# Fitting a helical minibinder to a YbaB/EbfC family protein

The target, a YbaB/EbfC family nucleoid-associated protein from Microbacteriaceae, posed a problem of mixed chemistry. Its helices and loops offered oily side chains interspersed with charged ones, so a binder had to cover the former without stranding the latter. The starting binder had 87 residues and three helices. All structures and binding outcomes here were computed, and none was measured in an assay.

Target sequence: MQLTGDEIEQMLAEARETHAQLAERAAEAEALTATATSKDRVLSATVDARGILTDLKITGQSWRELAPKELCSKIVDIVAQAQHDVQERGKQLFDGVGPDGLDPTAGMPSADEMTSMLQGLITQFGEETK

Starting binder: DFYPPYYLVLRQLRRIISKLSKINDKKEKQKFLKKLIDFVEELYDYYEKKEKKIKDEDKEDKEMVKQFLKILKEILKRLKRIKKKLN

A model of the two together, with the target as the first chain:
Amino acid sequence: MQLTGDEIEQMLAEARETHAQLAERAAEAEALTATATSKDRVLSATVDARGILTDLKITGQSWRELAPKELCSKIVDIVAQAQHDVQERGKQLFDGVGPDGLDPTAGMPSADEMTSMLQGLITQFGEETK
Amino acid sequence: DFYPPYYLVLRQLRRIISKLSKINDKKEKQKFLKKLIDFVEELYDYYEKKEKKIKDEDKEDKEMVKQFLKILKEILKRLKRIKKKLN
Repeated sequence: MQLTGDEIEQMLAEARETHAQLAERAAEAEALTATATSKDRVLSATVDARGILTDLKITGQSWRELAPKELCSKIVDIVAQAQHDVQERGKQLFDGVGPDGLDPTAGMPSADEMTSMLQGLITQFGEETK
Repeated sequence: DFYPPYYLVLRQLRRIISKLSKINDKKEKQKFLKKLIDFVEELYDYYEKKEKKIKDEDKEDKEMVKQFLKILKEILKRLKRIKKKLN
């Protein structure tokens, strides 16, 4: 009985610590930005944590030597790279969170998964005995 | 897109609930039910504030947090009901 109580105290402490880590990493992930630069360094794009373009810079005059289609293609490429970079860094922030090595970025839970988890919790508390 | 791993939180709650249900002593069970209820209330308050910060155009993220809040609220209802029955 004392051993079971000690286990629950430890499990509650572990759950609080895991949630504190999740909350901290979520806040860091929400603040992420990424900047990608073209190989010739005349174009750069910055995106926020959601991948929304927040800044686009052209440096110097060499852009004038590009056909409009080429310039637009380079812009699309660096925006895509910045979006990829911010996604990868966001995933890395959640590495090692949780006691079982659970990947916190594994698929969004569906309504069916959440309903199933709730039913499992209700069943464990013996609602079925009534 | 980034989102909190809600099922990690629910899985931990499930583990705690399972262990707690095996306690035979009513006073000890009530003690840990109170601690668990307090924790789930803390979780509910955190995610309620987070839901309010999510922009309306982010409908998928906002709906997912709302569903998670409904689950936490149902867990709280059940835990409080069980605690009352133990008196």

Each mutant was built on the best design so far and compared with it. Substitutions were always in the binder, and residues belong to the binder unless assigned to the target.

## 1. Positions 64 and 67

With glutamate in place of Met64 and threonine in place of Gln67, estimated affinity stayed close to that of the starting design, which was retained. The new helix 3 side chains still met target Met108 and Met114, respectively, suggesting that these contacts did not require the original residues.

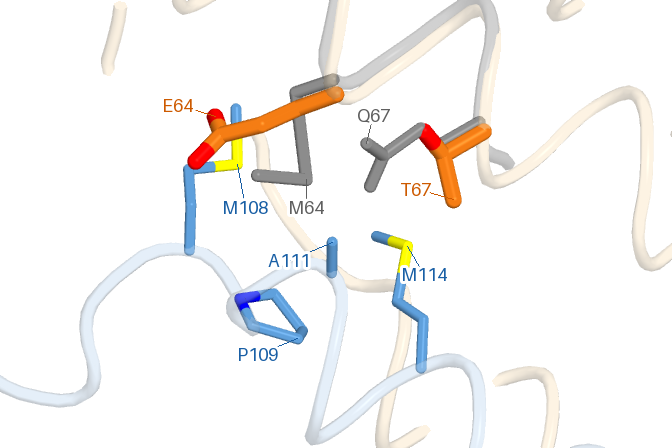
Glutamate and threonine in place of Met64 and Gln67 near target Met108 and Met114, with old side chains gray, new ones orange and target residues blue. The close-ups each come from a single predicted structure, whose polar contacts are dashed; the text follows the consensus of the predictions, so the two can differ.

## 2. Positions 17 and 25

In a word, the prediction for alanine in place of Ile17 and glutamine in place of Asp25 was neutral, and neither was kept. Alanine still reached target Leu121 but not Phe125, and loop residue 25 left target Met1. A new hydrogen bond from Ser18 to target Gln124 may have compensated.

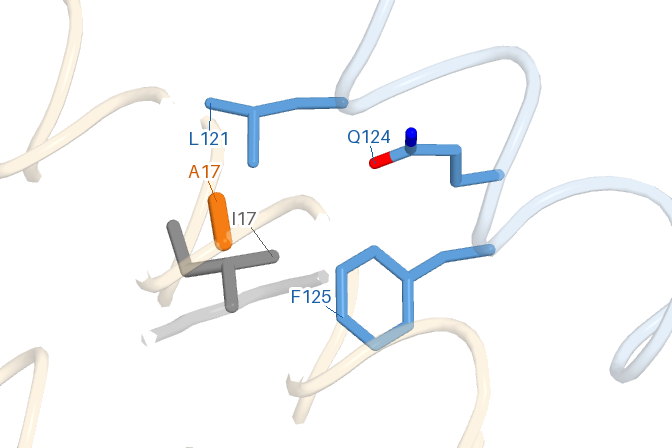
Alanine in place of Ile17, with target Leu121, Gln124 and Phe125.

## 3. Positions 7 and 32

Methionine in place of Tyr7 and serine in place of Phe32 conferred essentially no change in modelled binding and were set aside. Methionine kept target Met117 and added Pro109, while the small serine held target Ile8 but lost Gly5 and Glu9. Gains and losses may have balanced.

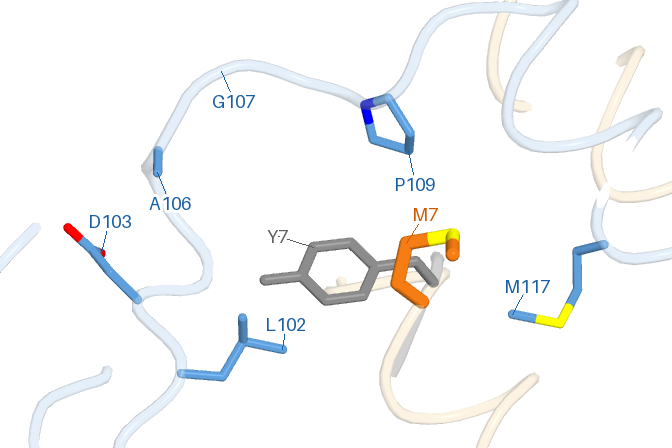
Methionine in place of Tyr7, with target residues including Pro109 and Met117.

## 4. Positions 2 and 14

With leucine in place of Phe2 and lysine in place of Arg14, estimated affinity again stayed about level, so the starting design stood. Lysine preserved both the positive charge and the contact with target Leu121. Leucine gave up the ring's contacts with target Ala29, Ala49, Gln87 and Gly90, which apparently mattered little in this pose.

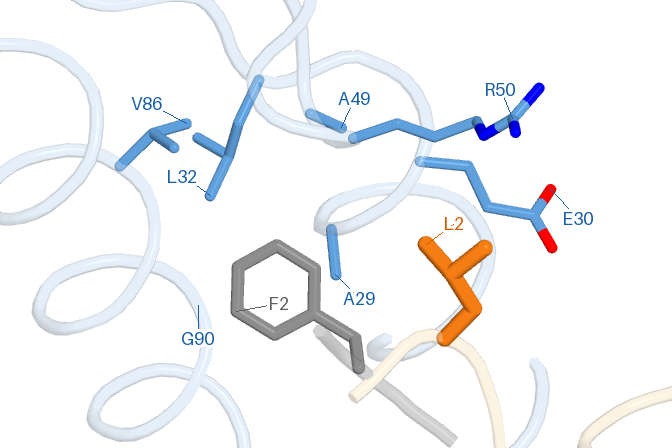
Leucine in place of Phe2, with target residues including Ala29, Ala49 and Gly90.

## 5. Positions 64 and 74

The computed verdict on phenylalanine in place of Met64 and valine in place of Glu74 was better, and this became the best design so far. Residue 64 moved from target Met108 to Met114, and residue 74 from target Leu118 to Ile122. Phe2 and Pro4 also gained contact with target Phe94. Adding a ring and removing a charge plausibly suited the oily surface opposite helix 3, though neither substitution was tested alone.

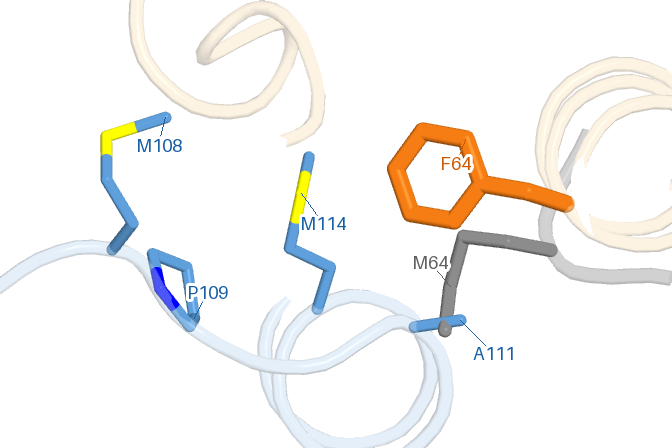
Phenylalanine in place of Met64, with target Met108, Pro109, Ala111 and Met114.

## 6. Positions 36 and 42

Serine in place of Leu36 and aspartate in place of Glu42 greatly diminished predicted binding and were discarded. Residue 42 kept its salt bridge to target Arg16, and residue 36 only grazed target Leu12 before and after. These contacts did not explain the drop. Losing the leucine may have loosened the binder's own core.

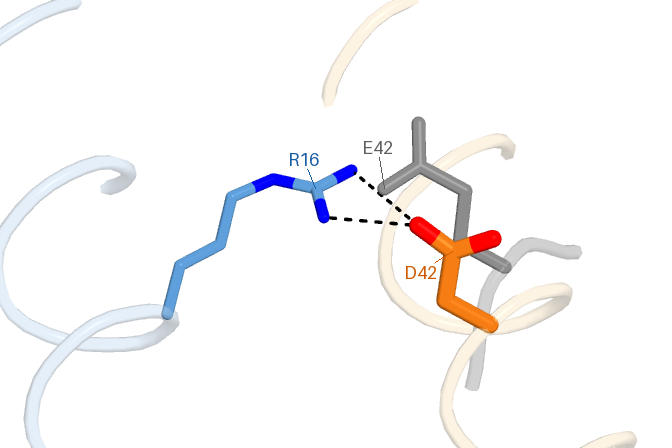
Aspartate in place of Glu42, beside target Arg16.

## 7. Positions 46 and 75

Glutamine in place of Tyr46 and phenylalanine in place of Ile75 lowered estimated affinity and were not kept. The tyrosine had rested against target His19 and Ala23, whereas glutamine offered just a hydrogen bond to His19. Phenylalanine reached target Leu118 and Ile122, where isoleucine had lacked a lasting contact. The lost tyrosine surface may have outweighed that gain, or the new ring may have fitted poorly.

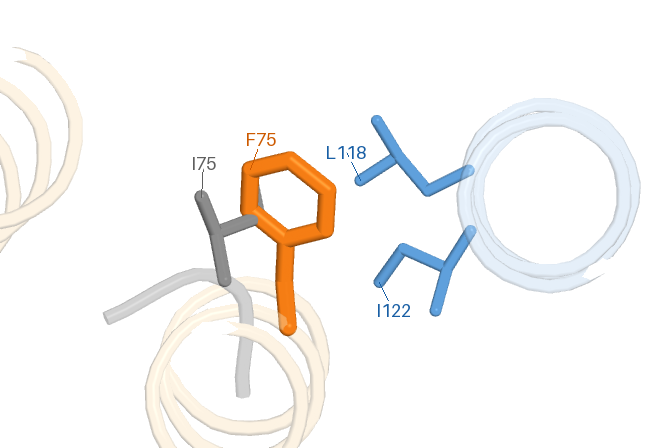
Phenylalanine in place of Ile75, with target Leu118 and Ile122.

## 8. Positions 7 and 15

For methionine in place of Tyr7 and glutamine in place of Arg15, the prediction was worse, and both were dropped. Methionine kept target Pro109 and added Met117, while residue 15 lost a marginal contact with target Asp100. Removing a positive charge near that acid may have hurt. However, the earlier neutral mutant carrying Met7 had a different background and partner, so the cause remained uncertain.

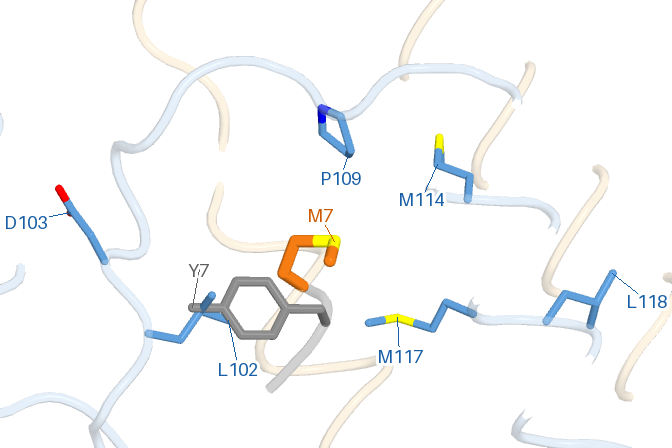
Methionine in place of Tyr7, with target residues including Pro109, Met114 and Met117.

## 9. Positions 14 and 16

Aspartate in place of Arg14 and lysine in place of Ile16 sharply weakened modelled binding and were rejected. The mutant could not be placed reliably on the target. Arg14 had touched target Leu121 and hydrogen-bonded to Gln124, and Ile16 had nestled against target Met11 and Leu12. Burying a lysine there would probably be costly, and aspartate lacks the reach and positive charge shared by arginine and the tolerated Lys14.

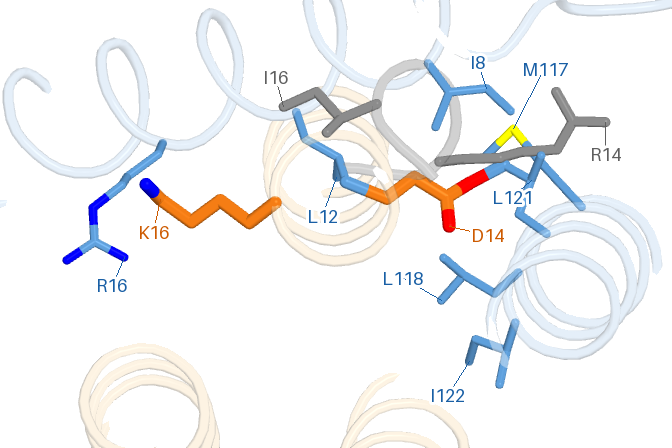
Aspartate and lysine in place of Arg14 and Ile16, with target residues including Leu12 and Leu121.

## 10. Positions 11 and 64

With leucine in place of Arg11 and valine in place of Phe64, estimated affinity fell, and the best design so far stood. Leucine merely brushed target Leu102, where arginine had held no stable contact. Valine lost target Met114, perhaps because it was too short: methionine, glutamate and phenylalanine had all reached the target from here.

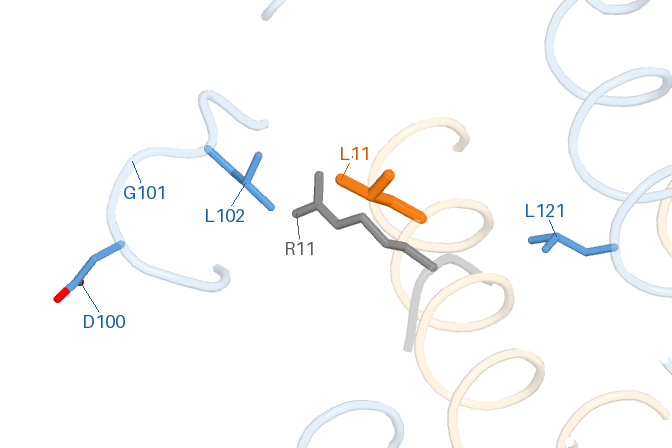
Leucine in place of Arg11, with target residues including Asp100 and Leu102.

## 11. Positions 4 and 67

Phenylalanine in place of Pro4 and asparagine in place of Gln67 came out worse in the prediction and were not adopted. Residue 4 traded target Phe94 for Pro104, and Phe2 lost target Lys91. Residue 67 surrendered only a faint contact with target Thr115. Proline's rigidity may have helped position the amino-terminal loop.

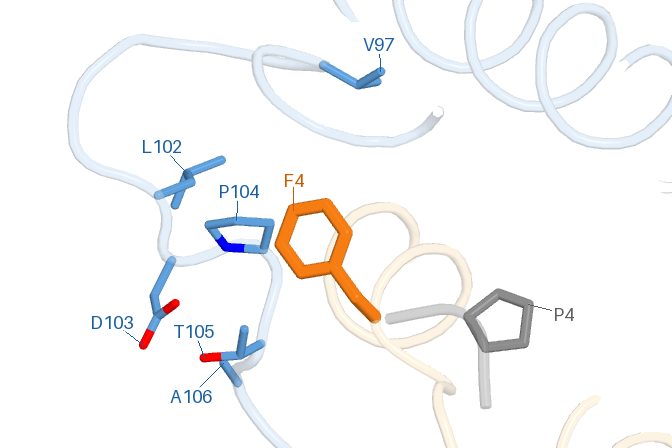
Phenylalanine in place of Pro4 near target Val97 and Pro104, with the old binder laid onto the new pose.

## 12. Positions 55 and 78

Proline in place of Lys55 and phenylalanine in place of Arg78 conferred improved predicted binding, and both were carried forward. Arginine had only skimmed target Ile122 and Gly126. In a shifted pose, phenylalanine lay against target Leu118, Ile122 and Phe125, a natural setting for an uncharged ring, and Ser21 hydrogen-bonded to target Gln124. Residue 55 had no persistent target contact either way, but proline might have contributed by stiffening its loop.

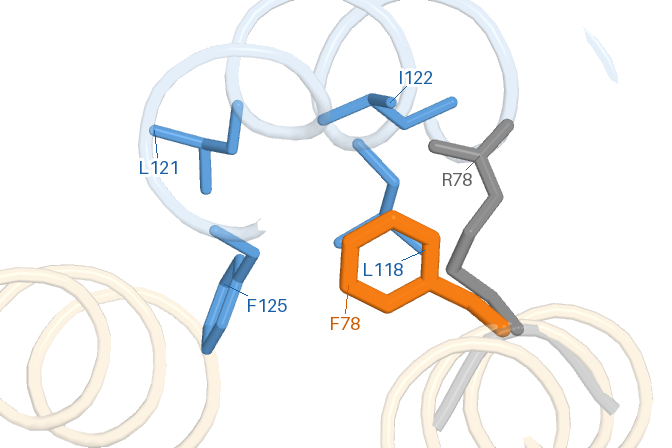
Phenylalanine in place of Arg78 near target Leu118, Ile122 and Phe125, with the old binder laid onto the new pose.

## 13. Positions 5 and 20

Estimated affinity was lower with leucine in place of Pro5 and isoleucine in place of Leu20, so neither was kept. The pose moved. Residue 5 retained target Leu22 but exchanged Phe94 and Leu102 for His19 and Ala23, while residue 20 left target Phe125 for Ile8. Both stayed nonpolar, suggesting that shape mattered too.

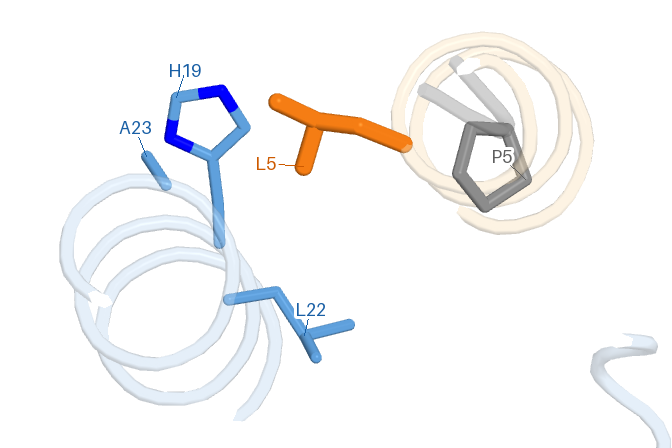
Leucine in place of Pro5 near target His19, Leu22 and Ala23, with the old binder laid onto the new pose.

## 14. Positions 2 and 39

The computed result for tyrosine in place of Phe2 and lysine in place of Phe39 was far worse, and the mutant was discarded. No trustworthy binding arrangement emerged. Phe2 had contacted target Lys91 and Phe94, and Phe39 target Ala15 and Arg16. Lysine beside that arginine could have caused repulsion, although the tyrosine's hydroxyl could not be ruled out.

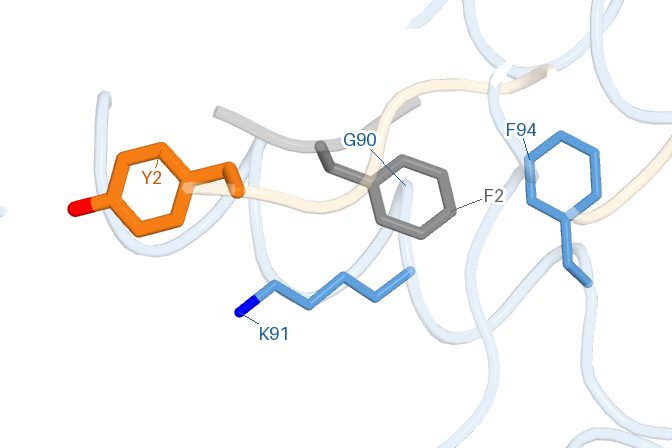
Tyrosine in place of Phe2 near target Lys91 and Phe94, with the mutant laid onto the earlier design's pose.

## 15. Positions 35 and 42

Asparagine in place of Lys35 and aspartate in place of Glu42 diminished modelled binding and were set aside. Neutral asparagine still touched target Leu12 but lost the salt bridge to Glu9, a plausible cause. Aspartate again paired with target Arg16, yet both mutants carrying it ranked lower, so the shorter acid may also have had a cost.

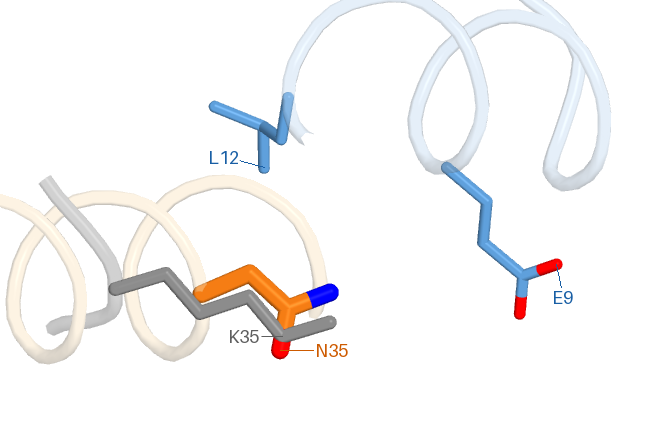
Asparagine in place of Lys35, with target Glu9 and Leu12.

## 16. Positions 5 and 12

With glutamate in place of both Pro5 and Gln12, estimated affinity was much lower, and neither was kept. The pose shifted, and residue 5 left its nonpolar partners for target Ala26, close to the like charge of target Glu30. Residue 12 lost its hydrogen bond to target Thr18 and only grazed its former neighbors. Either acid could have been responsible.

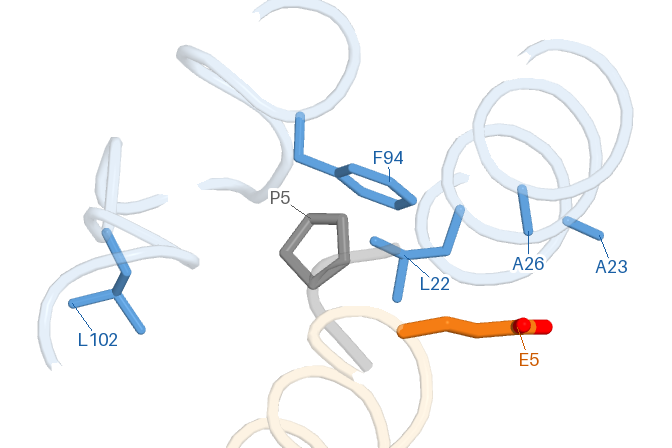
Glutamate in place of Pro5 near target Leu22, Ala26 and Phe94, with the old binder laid onto the new pose.

## What the predictions favored

The best design overall was mutant 12, carrying Pro55, Phe64, Val74 and Phe78. It had a confidently modelled interface and was predicted to bind far better than the starting design.

Final binder: DFYPPYYLVLRQLRRIISKLSKINDKKEKQKFLKKLIDFVEELYDYYEKKEKKIPDEDKEDKEFVKQFLKILKVILKFLKRIKKKLN

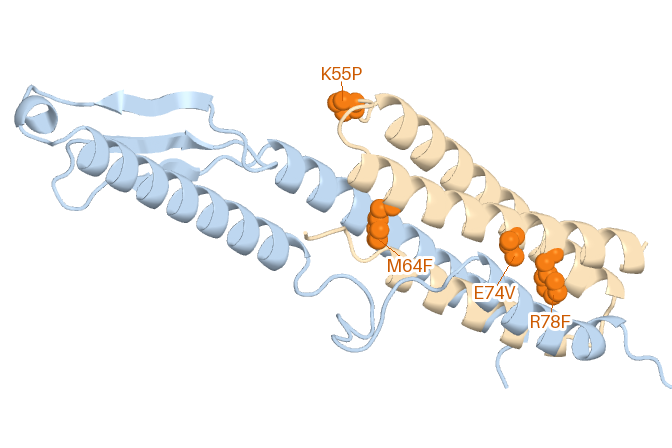
The final complex, with the target pale blue, the binder pale orange and side chains that differ from the start as orange spheres.

Because substitutions came in pairs, lessons about single positions remained inferences. Above all, the predictions favored a nonpolar face on helix 3. In the final pose, Phe64 met target Met108, Val74 met target Met114 and Thr115, and Phe78 met target Leu118, Ile122 and Phe125.

Elsewhere they favored keeping prolines at 4 and 5 against target Phe94, a hydrophobic residue at 16 against target Met11 and Leu12, and aromatic rings at 39 and 46 along the target's first helix. Polar positions suited specific partners: Gln12 with target Thr18, Lys35 with target Glu9, and Glu42 with target Arg16.

The changes to avoid, according to the predictions, were new charges at 5, 12, 16 or 39, charge reversal at 14, and shorter side chains at 36, 42 or 64. Extra hydrophobic bulk was not enough, as the mutants with phenylalanine at 4 or 75 showed. The predictions favored it where it fitted an oily patch and left the surrounding polar pairs intact.